Q: The target is a Uma2 family endonuclease from Cyanophyceae.

Target sequence: MVVEVVSTNWDDDYYTKQGKYEGIGIPEYWVVDYLGLGAKKFTGNPKQPTISIYQLIDGEYQVTQFRSSDRILSATFPELNLTAEQIFQAGGLPT

Starting nanobody, numbered sequentially along the chain: QVQLQESGGGLVQPGGSLRLSCAASGTSSSLPLMGWYRQAPGKERELVASILLESLIKYAESVEGRFTISRDNVKNTLYLQMNSLKPEDTAMYYCRDFNSNSWGQGTQVTVSS

Here is the predicted structure of the unmutated complex.
């Protein structure tokens, strides 16, 4: 799997890299947008910190988004018992 | 139940190095998010470094460039390599597993001339 952290070039993570990793068959791709920089369709309305997890199903990515107290669901790590905000706090997100 | 045991603390001169270890037991599964904390006398416990899945690493600003967090999944062990140690790094160092919210008992690091 691959994990990317969003910066000012957020379109690269959500579009370019997502298409690349889907194309080469990466089973799971995480976009960690800890500042809520992506467009509202990725980070919500209003924008907020968001983890997007892309799962490769029949050759296509299916995305699930996690925010706030949402528990992360990962096929690669089914034992994971962390919320999105716990990951942001460990990653140095201001709260 | 996850059990954590820190080791590798000690007395060291300024500019010296130490390597802390945290052995995890009581689980057969991976520990996806772990970290090192420290608490100096009279201060609150603070996050020093954290590691998610060997991919997402975070350091406190005060230790960045000097400390390195790593893990050995075969030994189920978390490490903290501490270089260029300063007197202000003197603290009790604790290992944490975020998934279970488990803590070790700590290992003392003392940096003194």
């Amino acid at each position: 799997m691959v994990v990317e952290v969003v910066s000012t070039n957020w379109d690269d993570d959500y579009y370019t890299k997502q298409g690349k990793y889907e194309g080469i068959g990466i089973p799971e791709y995480w976009v960690v947008d800890y500042l809520g920089l992506g467009a509202k369709k990725f980070t919500g309305n209003p924008k907020q910190p968001t983890i997007s997890i892309y799962q490769l199903i029949d050759g296509e990515y299916q995305v699930t988004q996690f925010r706030s107290s949402d528990r992360i669901l990962s096929a690669t790590f089914p034992e994971l018992n962390l919320t999105a905000e716990q990951i942001f706090q460990a990653g140095g997100l201001p709260t | 139940q996850v059990q954590l045991q820190e080791s590798g603390g000690g007395l060291v001169q300024p500019g010296g190095s130490l390597r802390l270890s945290c052995a995890a037991s009581g689980t057969s599964s991976s520990l996806p998010l772990m970290g090192w904390y420290r608490q100096a006398p009279g201060k609150e416990r603070e996050l020093v470094a954290s590691i998610l899945l060997e991919s997402l690493i975070k350091y406190a600003e005060s230790v960045e460039g000097r400390f390195t967090i790593s893990r050995d999944n075969v030994k189920n062990t978390l490490y903290l390599q501490m270089n260029s140690l300063k007197p202000e790094d003197t603290a009790m160092y604790y290992c944490r597993d975020f998934n279970s919210n488990s803590w070790g008992q700590g290992t003392q690091v003392t940096v003194s001339s």

All structures and binding changes here come from computer predictions for each variant, not from measurements.

In the nanobody, Ser50 rests against target Ala90 and hydrogen-bonds to its backbone, while Phe98 also lies against Ala90. What do S50E and F98V do?

A: They are predicted to weaken binding greatly, and the variant has no reliable docked position. Glutamate may be too long and charged for serine's place, and valine may fall short of Ala90, but either replacement could be responsible. The starting design remains the parent sequence.

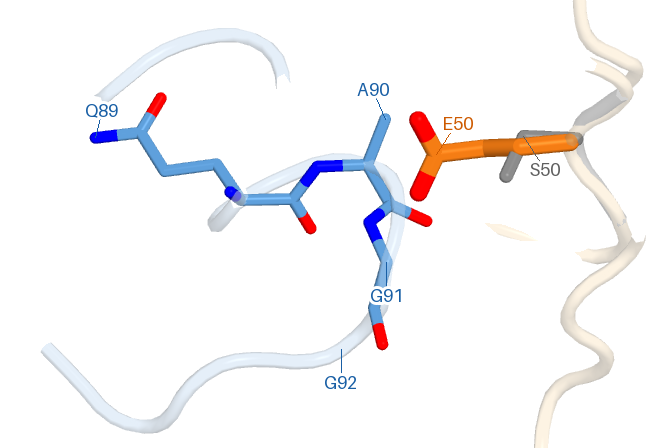
S50E near target Gln89 to Gly92, overlaid on the parent pose, with the old side chain gray, the new one orange and target residues blue. Dashes in these pictures mark polar contacts in a single prediction; a bond that most other predictions lack is treated as absent in the text.

Q: Binder Leu33 sits against target Leu82 and Ala90, and binder Ser55 against target Val3. What about L33E with S55A?

A: This variant is predicted to bind far worse and is dropped. Its placement is uncertain, though burying a charge beside those nonpolar target residues is a plausible cost.

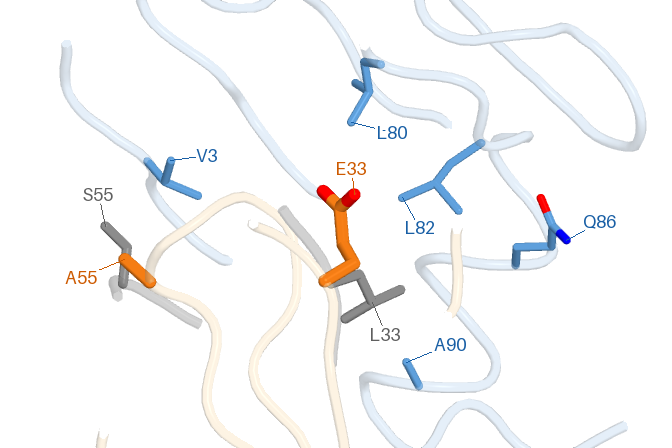
L33E and S55A near target Val3, Leu82 and Ala90, overlaid on the parent pose.

Q: Next come S29F and L33F, both in CDR1. Binder Ser29 only grazes target Glu79, and Leu33 has its contacts with target Leu82 and Ala90.

A: Predicted binding is about the same, so the parent sequence stays. Phe29 meets target Glu79, Phe33 adds target Ile87, and binder Pro32 trades target Leu80 for Phe77. The hydrophobic patch seems to have room for a ring at 33.

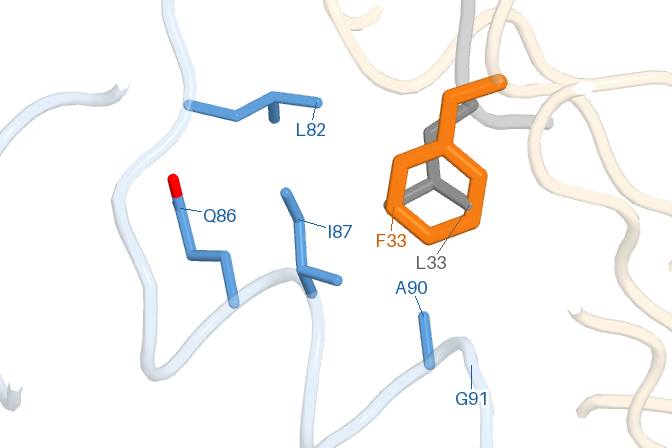
L33F beside target Leu82, Ile87 and Ala90.

Q: S50G and L53A shorten the binder's serine at target Ala90 and its leucine at target Met1 and Phe77. What follows?

A: The pair is predicted to weaken binding and is discarded. No dependable pose emerges. Losing the serine hydroxyl, much of the leucine's nonpolar surface, or both could account for it.

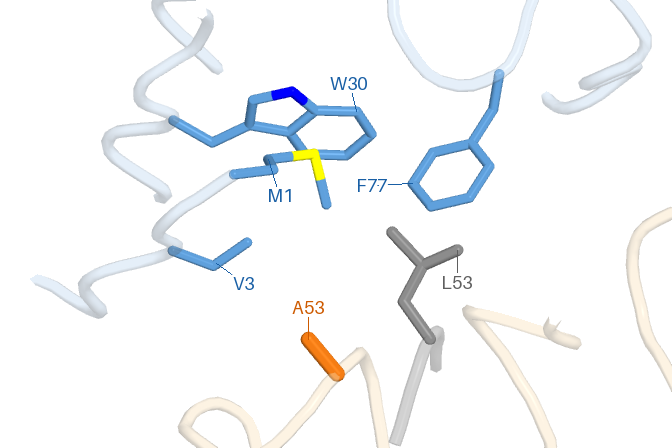
L53A near target Met1, Trp30 and Phe77.

Q: How about L53V, S55R and F98R? Binder Leu53 touches target Met1 and Phe77, Ser55 touches target Val3, and Phe98 touches target Ala90.

A: The variant is predicted to bind worse, with no clear docking, and is not kept. The arginines would bring charge to nonpolar surfaces, and valine has less reach than leucine; any of these may contribute.

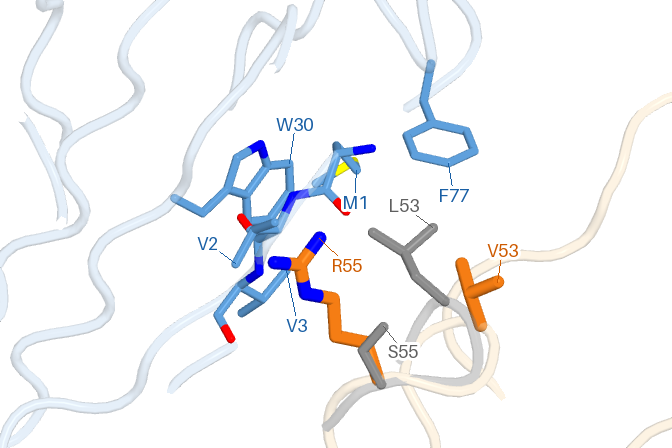
S55R and L53V near target Met1, Val3 and Phe77, overlaid on the parent pose.

Q: What happens with S29L and F98Y, where the binder's serine skims target Glu79 and its phenylalanine lies on target Ala90?

A: Little changes in predicted binding, and the parent sequence stands. Leu29 finds no lasting contact, and Tyr98 only brushes target Leu82. Binder Pro32 and Leu52 gain target Phe77 and Trp30 respectively, while binder Lys58 loses target Ala90. These shifts may cancel out.

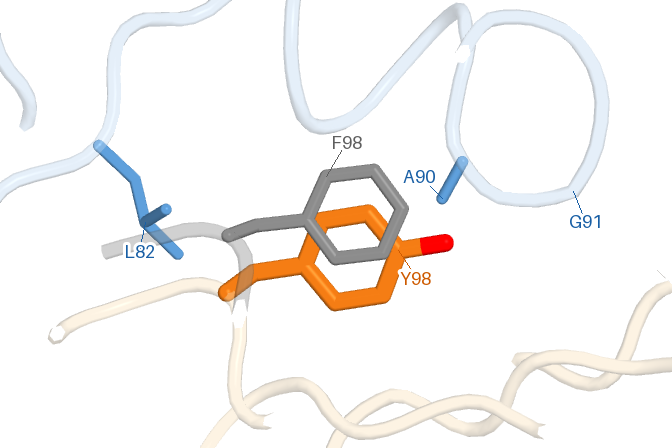
F98Y near target Leu82, Ala90 and Gly91.

Q: Consider L33V, S50M and L52M. Binder Leu33 contacts target Leu82 and Ala90, Ser50 bonds to the target's Ala90 backbone, and Leu52 lightly touches target Trp30 and Ile87.

A: Together they are predicted to weaken binding and are set aside. The complex is too uncertain to read contacts from. Valine may underfill its patch, and methionine at 50 cannot replace a hydroxyl's hydrogen bond.

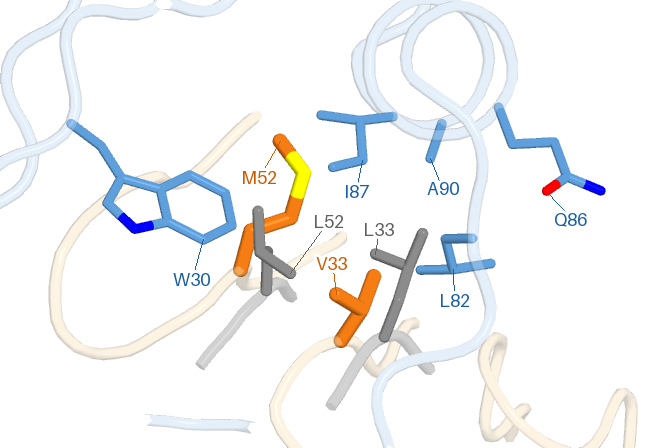
L33V and L52M near target Trp30, Leu82 and Ile87.

Q: And S30W with F98Y? Binder Ser30 is just within reach of target Phe77, and Phe98 rests on target Ala90.

A: Binding is predicted to stay roughly level, so neither is adopted. Trp30 and Pro32 of the binder now meet target Phe77, Tyr98 holds target Ala90, and binder Ser55 loses target Val3. Tyrosine appears tolerated at 98, perhaps because it preserves the ring.

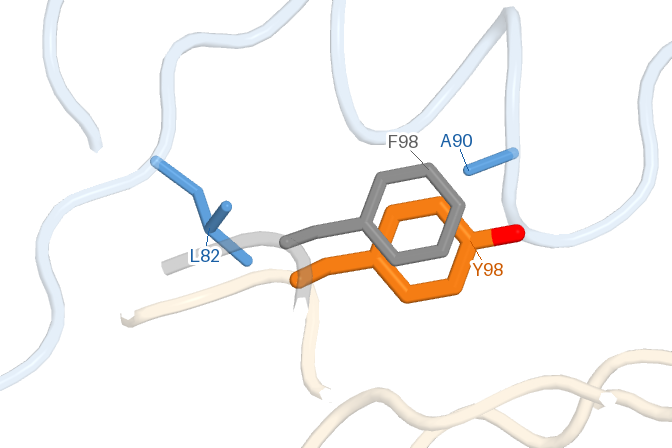
F98Y beside target Leu82 and Ala90.

Q: What about L33S, L52Y and F98V? Binder Leu33 and Phe98 share target Ala90, Leu33 also meets target Leu82, and Leu52 grazes target Trp30 and Ile87.

A: This combination is predicted to bind worse and is left behind. It yields no trustworthy pose. Smaller side chains at 33 and 98 probably cover less hydrophobic surface, although tyrosine could also crowd position 52.

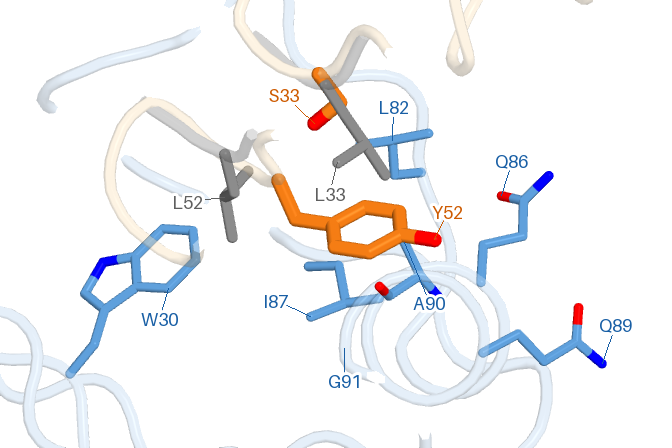
L33S and L52Y near target Trp30, Leu82 and Ile87, overlaid on the parent pose.

Q: P32I and L33F alter neighbors in CDR1. Binder Pro32 lies against target Leu80, and Leu33 against target Leu82 and Ala90. How does that go?

A: They are predicted to strengthen binding, and this variant becomes the parent sequence. Ile32 meets target Phe77, and Phe33 spans target Leu80, Leu82 and Ile87. Binder Leu52 gains target Ala90 and Gly91, while binder Ser55 loses Val3 and Lys58 loses Ala90. The larger nonpolar pair probably fills the patch better. L33F made no difference alongside S29F, so Ile32 may matter, but it is never tested alone.

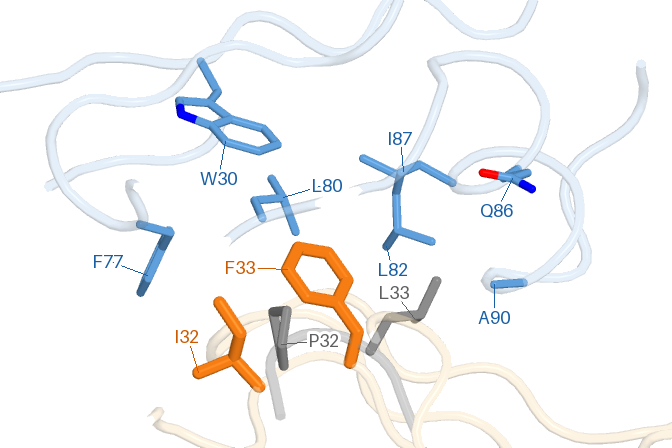
P32I and L33F beside target Phe77, Leu80, Leu82 and Ile87.

Q: Now take I32N, K58M and N99A. Binder Ile32 touches target Phe77, and Lys58 touches target Gly91. Binder Asn99 lies against target Leu80 and Asn81 and hydrogen-bonds to the backbone at Glu79 and Asn81.

A: The variant is predicted to bind worse and is not retained. Its docking is unresolved. Alanine lacks the amide that could make those bonds, and asparagine is a polar partner for Phe77, so there are several possible causes.

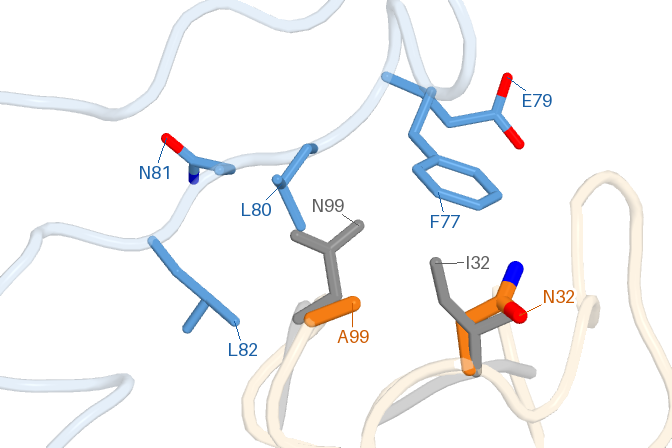
N99A and I32N near target Phe77, Glu79 and Asn81, overlaid on the parent pose.

Q: What do S28T and L52I do? Binder Ser28 has no stable target contact, while Leu52 rests on target Ala90 and Gly91.

A: They are predicted to weaken binding, leaving the parent sequence in place. Thr28 stays out of contact, and Ile52 merely brushes target Ile87. Binder Leu53 loses target Trp30, and CDR1 contacts rearrange, including a new hydrogen bond from binder Ser30 to target Glu79. Isoleucine branches closer to the backbone than leucine and may fit less well here.

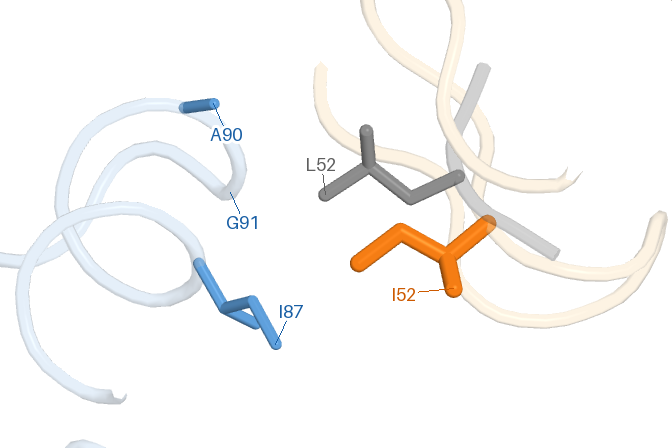
L52I near target Ile87, Ala90 and Gly91.

Q: In CDR2, binder Leu56 now only skims target Val5, and Lys58 lies on target Gly91. What comes of L56W and K58R?

A: This variant is predicted to bind better and takes over as the parent sequence. The pose shifts, and Trp56 nestles among target Val5, Val32, Tyr34, Ile87 and Phe88. Arg58 hydrogen-bonds to the target backbone at Phe88 and Gly91. Binder Leu52 moves from target Ala90 to Trp30, and Ser50 loses its bond to Ala90. The broad indole likely fills a hydrophobic hollow while arginine supplies hydrogen-bond donors, though their contributions cannot be separated.

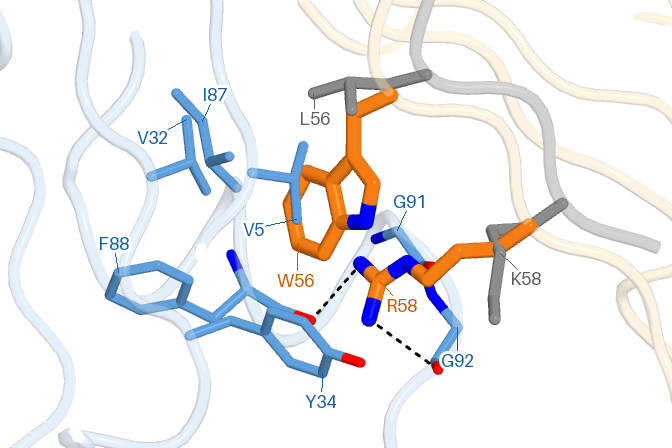
L56W and K58R among target Val5, Val32, Tyr34, Phe88 and Gly91.

Q: Binder Ser50 now just grazes target Ala90 and Gly91, and Ser55 touches target Val3. How do S50N and S55F fare?

A: The pair is predicted to weaken binding, so the parent sequence is unchanged. Asn50 hydrogen-bonds to the backbone of target Ala90, and Phe55 lies on target Val3. These reasonable-looking contacts do not explain the decline.

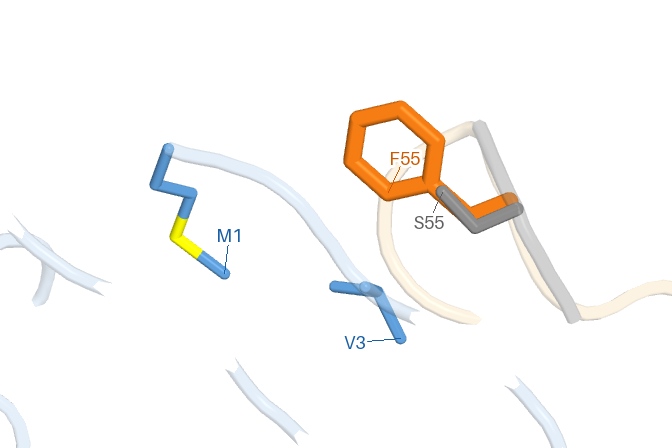
S55F beside target Met1 and Val3.

Q: What about S50N and S55F together with I57P? The binder's serines sit at target Ala90, Gly91 and Val3 as before, and Ile57 makes no lasting target contact.

A: These replacements are predicted to strengthen binding, and all enter the parent sequence. Asn50 bonds to the target's Ala90 backbone, Phe55 covers target Val2 as well as Val3, and target Ile87 passes from binder Trp56 to Leu52. Only I57P distinguishes this variant from the previous one, so it makes the difference in this setting. Pro57 has no steady contact itself, and may instead hold CDR2 in a shape that suits its neighbors.

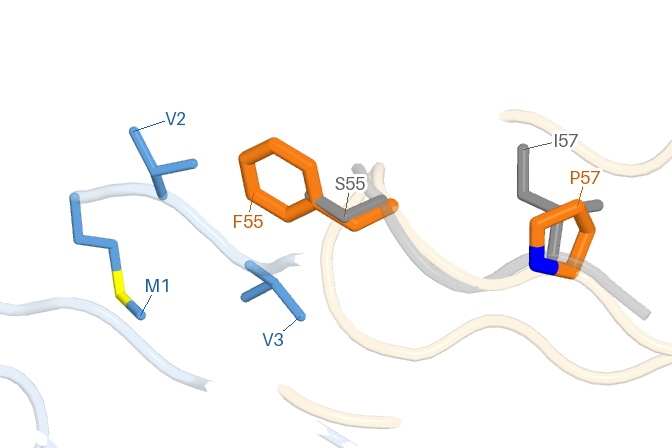
S55F and I57P near target Met1, Val2 and Val3.

Q: Then there are F55Y, R58Y and F98I. Binder Phe55 covers target Val2 and Val3, Arg58 bonds to the target backbone at Ile87 and Phe88, and Phe98 meets target Leu82 and Ala90.

A: The variant is predicted to bind much worse and is dropped. In a shifted pose, Tyr55 bonds to the backbone of target Met1 but loses Val2, and Ile98 retains only Leu82. Tyr58 rests on target Gly91 and Gly92 without arginine's hydrogen bonds. Binder Leu47 loses target Gly91 and Leu93, and Ile32 loses Glu79. The missing bonds and thinner packing probably both contribute.

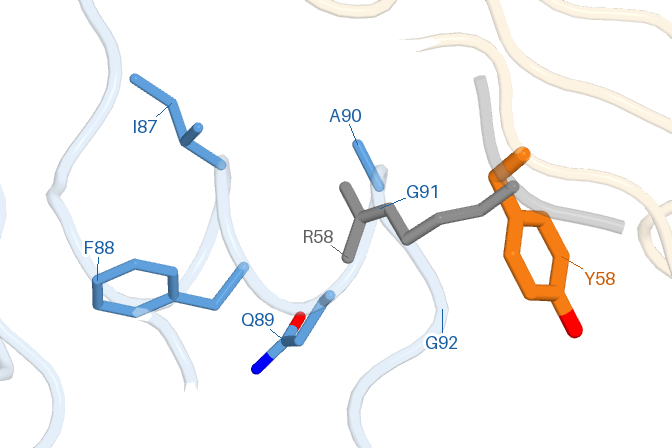
R58Y near target Ile87, Phe88, Gly91 and Gly92.

Q: What happens with F33L, F55M and W56Q? Binder Phe33 contacts target Leu82, Ile87 and Ala90, Phe55 contacts target Val2 and Val3, and Trp56 contacts target Val5, Val32, Tyr34 and Phe88.

A: They are predicted to weaken binding sharply and are not kept. The pose moves, leaving Leu33 with only target Ala90, Met55 with Val3 and Gln56 with Val5. Contacts elsewhere reshuffle, including binder Leu52 losing target Trp30. Removing these rings together likely leaves much hydrophobic surface uncovered.

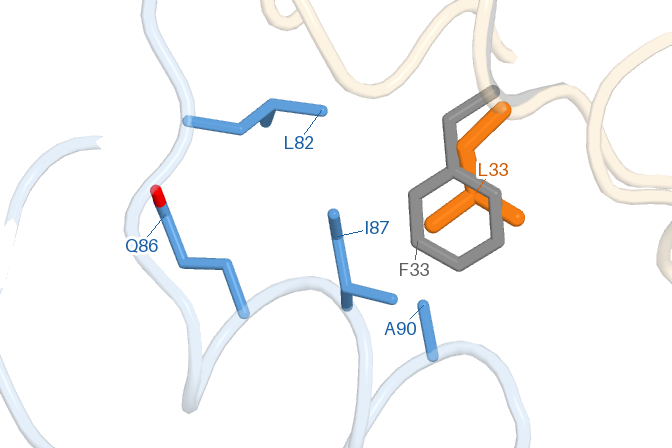
F33L near target Leu82, Ile87 and Ala90.

Q: Which design comes out best overall?

A: The one carrying P32I, L33F, S50N, S55F, L56W, I57P and K58R. It is predicted to bind far better than the start, with moderate confidence in the modelled interface.

Its sequence is: QVQLQESGGGLVQPGGSLRLSCAASGTSSSLIFMGWYRQAPGKERELVANILLEFWPRYAESVEGRFTISRDNVKNTLYLQMNSLKPEDTAMYYCRDFNSNSWGQGTQVTVSS

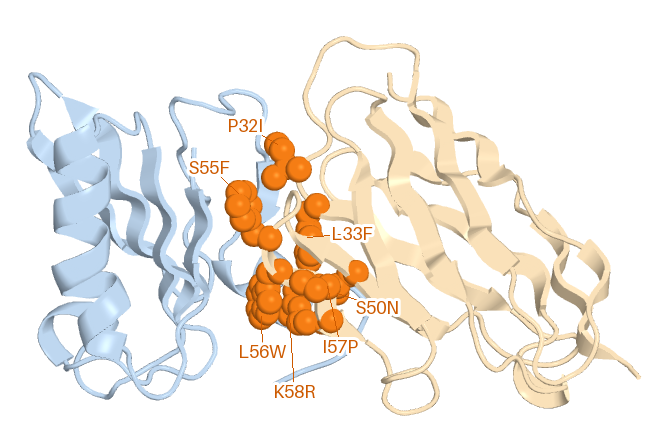
The final complex, with the target pale blue, the binder pale orange and side chains that differ from the start as orange spheres.

Q: What does this target want from a binder?

A: The predictions favor broad hydrophobic coverage, especially by aromatic side chains. Binder Trp56 fills the space by target Val5, Val32, Tyr34 and Phe88, Phe55 covers Val2 and Val3, and Phe33 and Phe98 share target Leu82 and Ala90. Aliphatic binder residues complete the surface: Ile32 at target Phe77 and Leu80, Leu52 at Trp30 and Ile87, Leu53 at Met1 and Phe77, and framework Leu47 at Gly91 and Leu93.

They also favor hydrogen bonds to the target backbone, from binder Asn50 to Ala90, Arg58 to Ile87 and Phe88, and Asn99 to Glu79 and Asn81. Asn50 and Phe55 pay off here only when accompanied by Pro57.

The predictions disfavor variants that shrink the hydrophobic side chains, put charges against nonpolar patches or remove those hydrogen-bonding groups, and added bulk at binder positions 29 and 30 shows no benefit. Because the replacements come in groups, most of these preferences are inferred from combinations.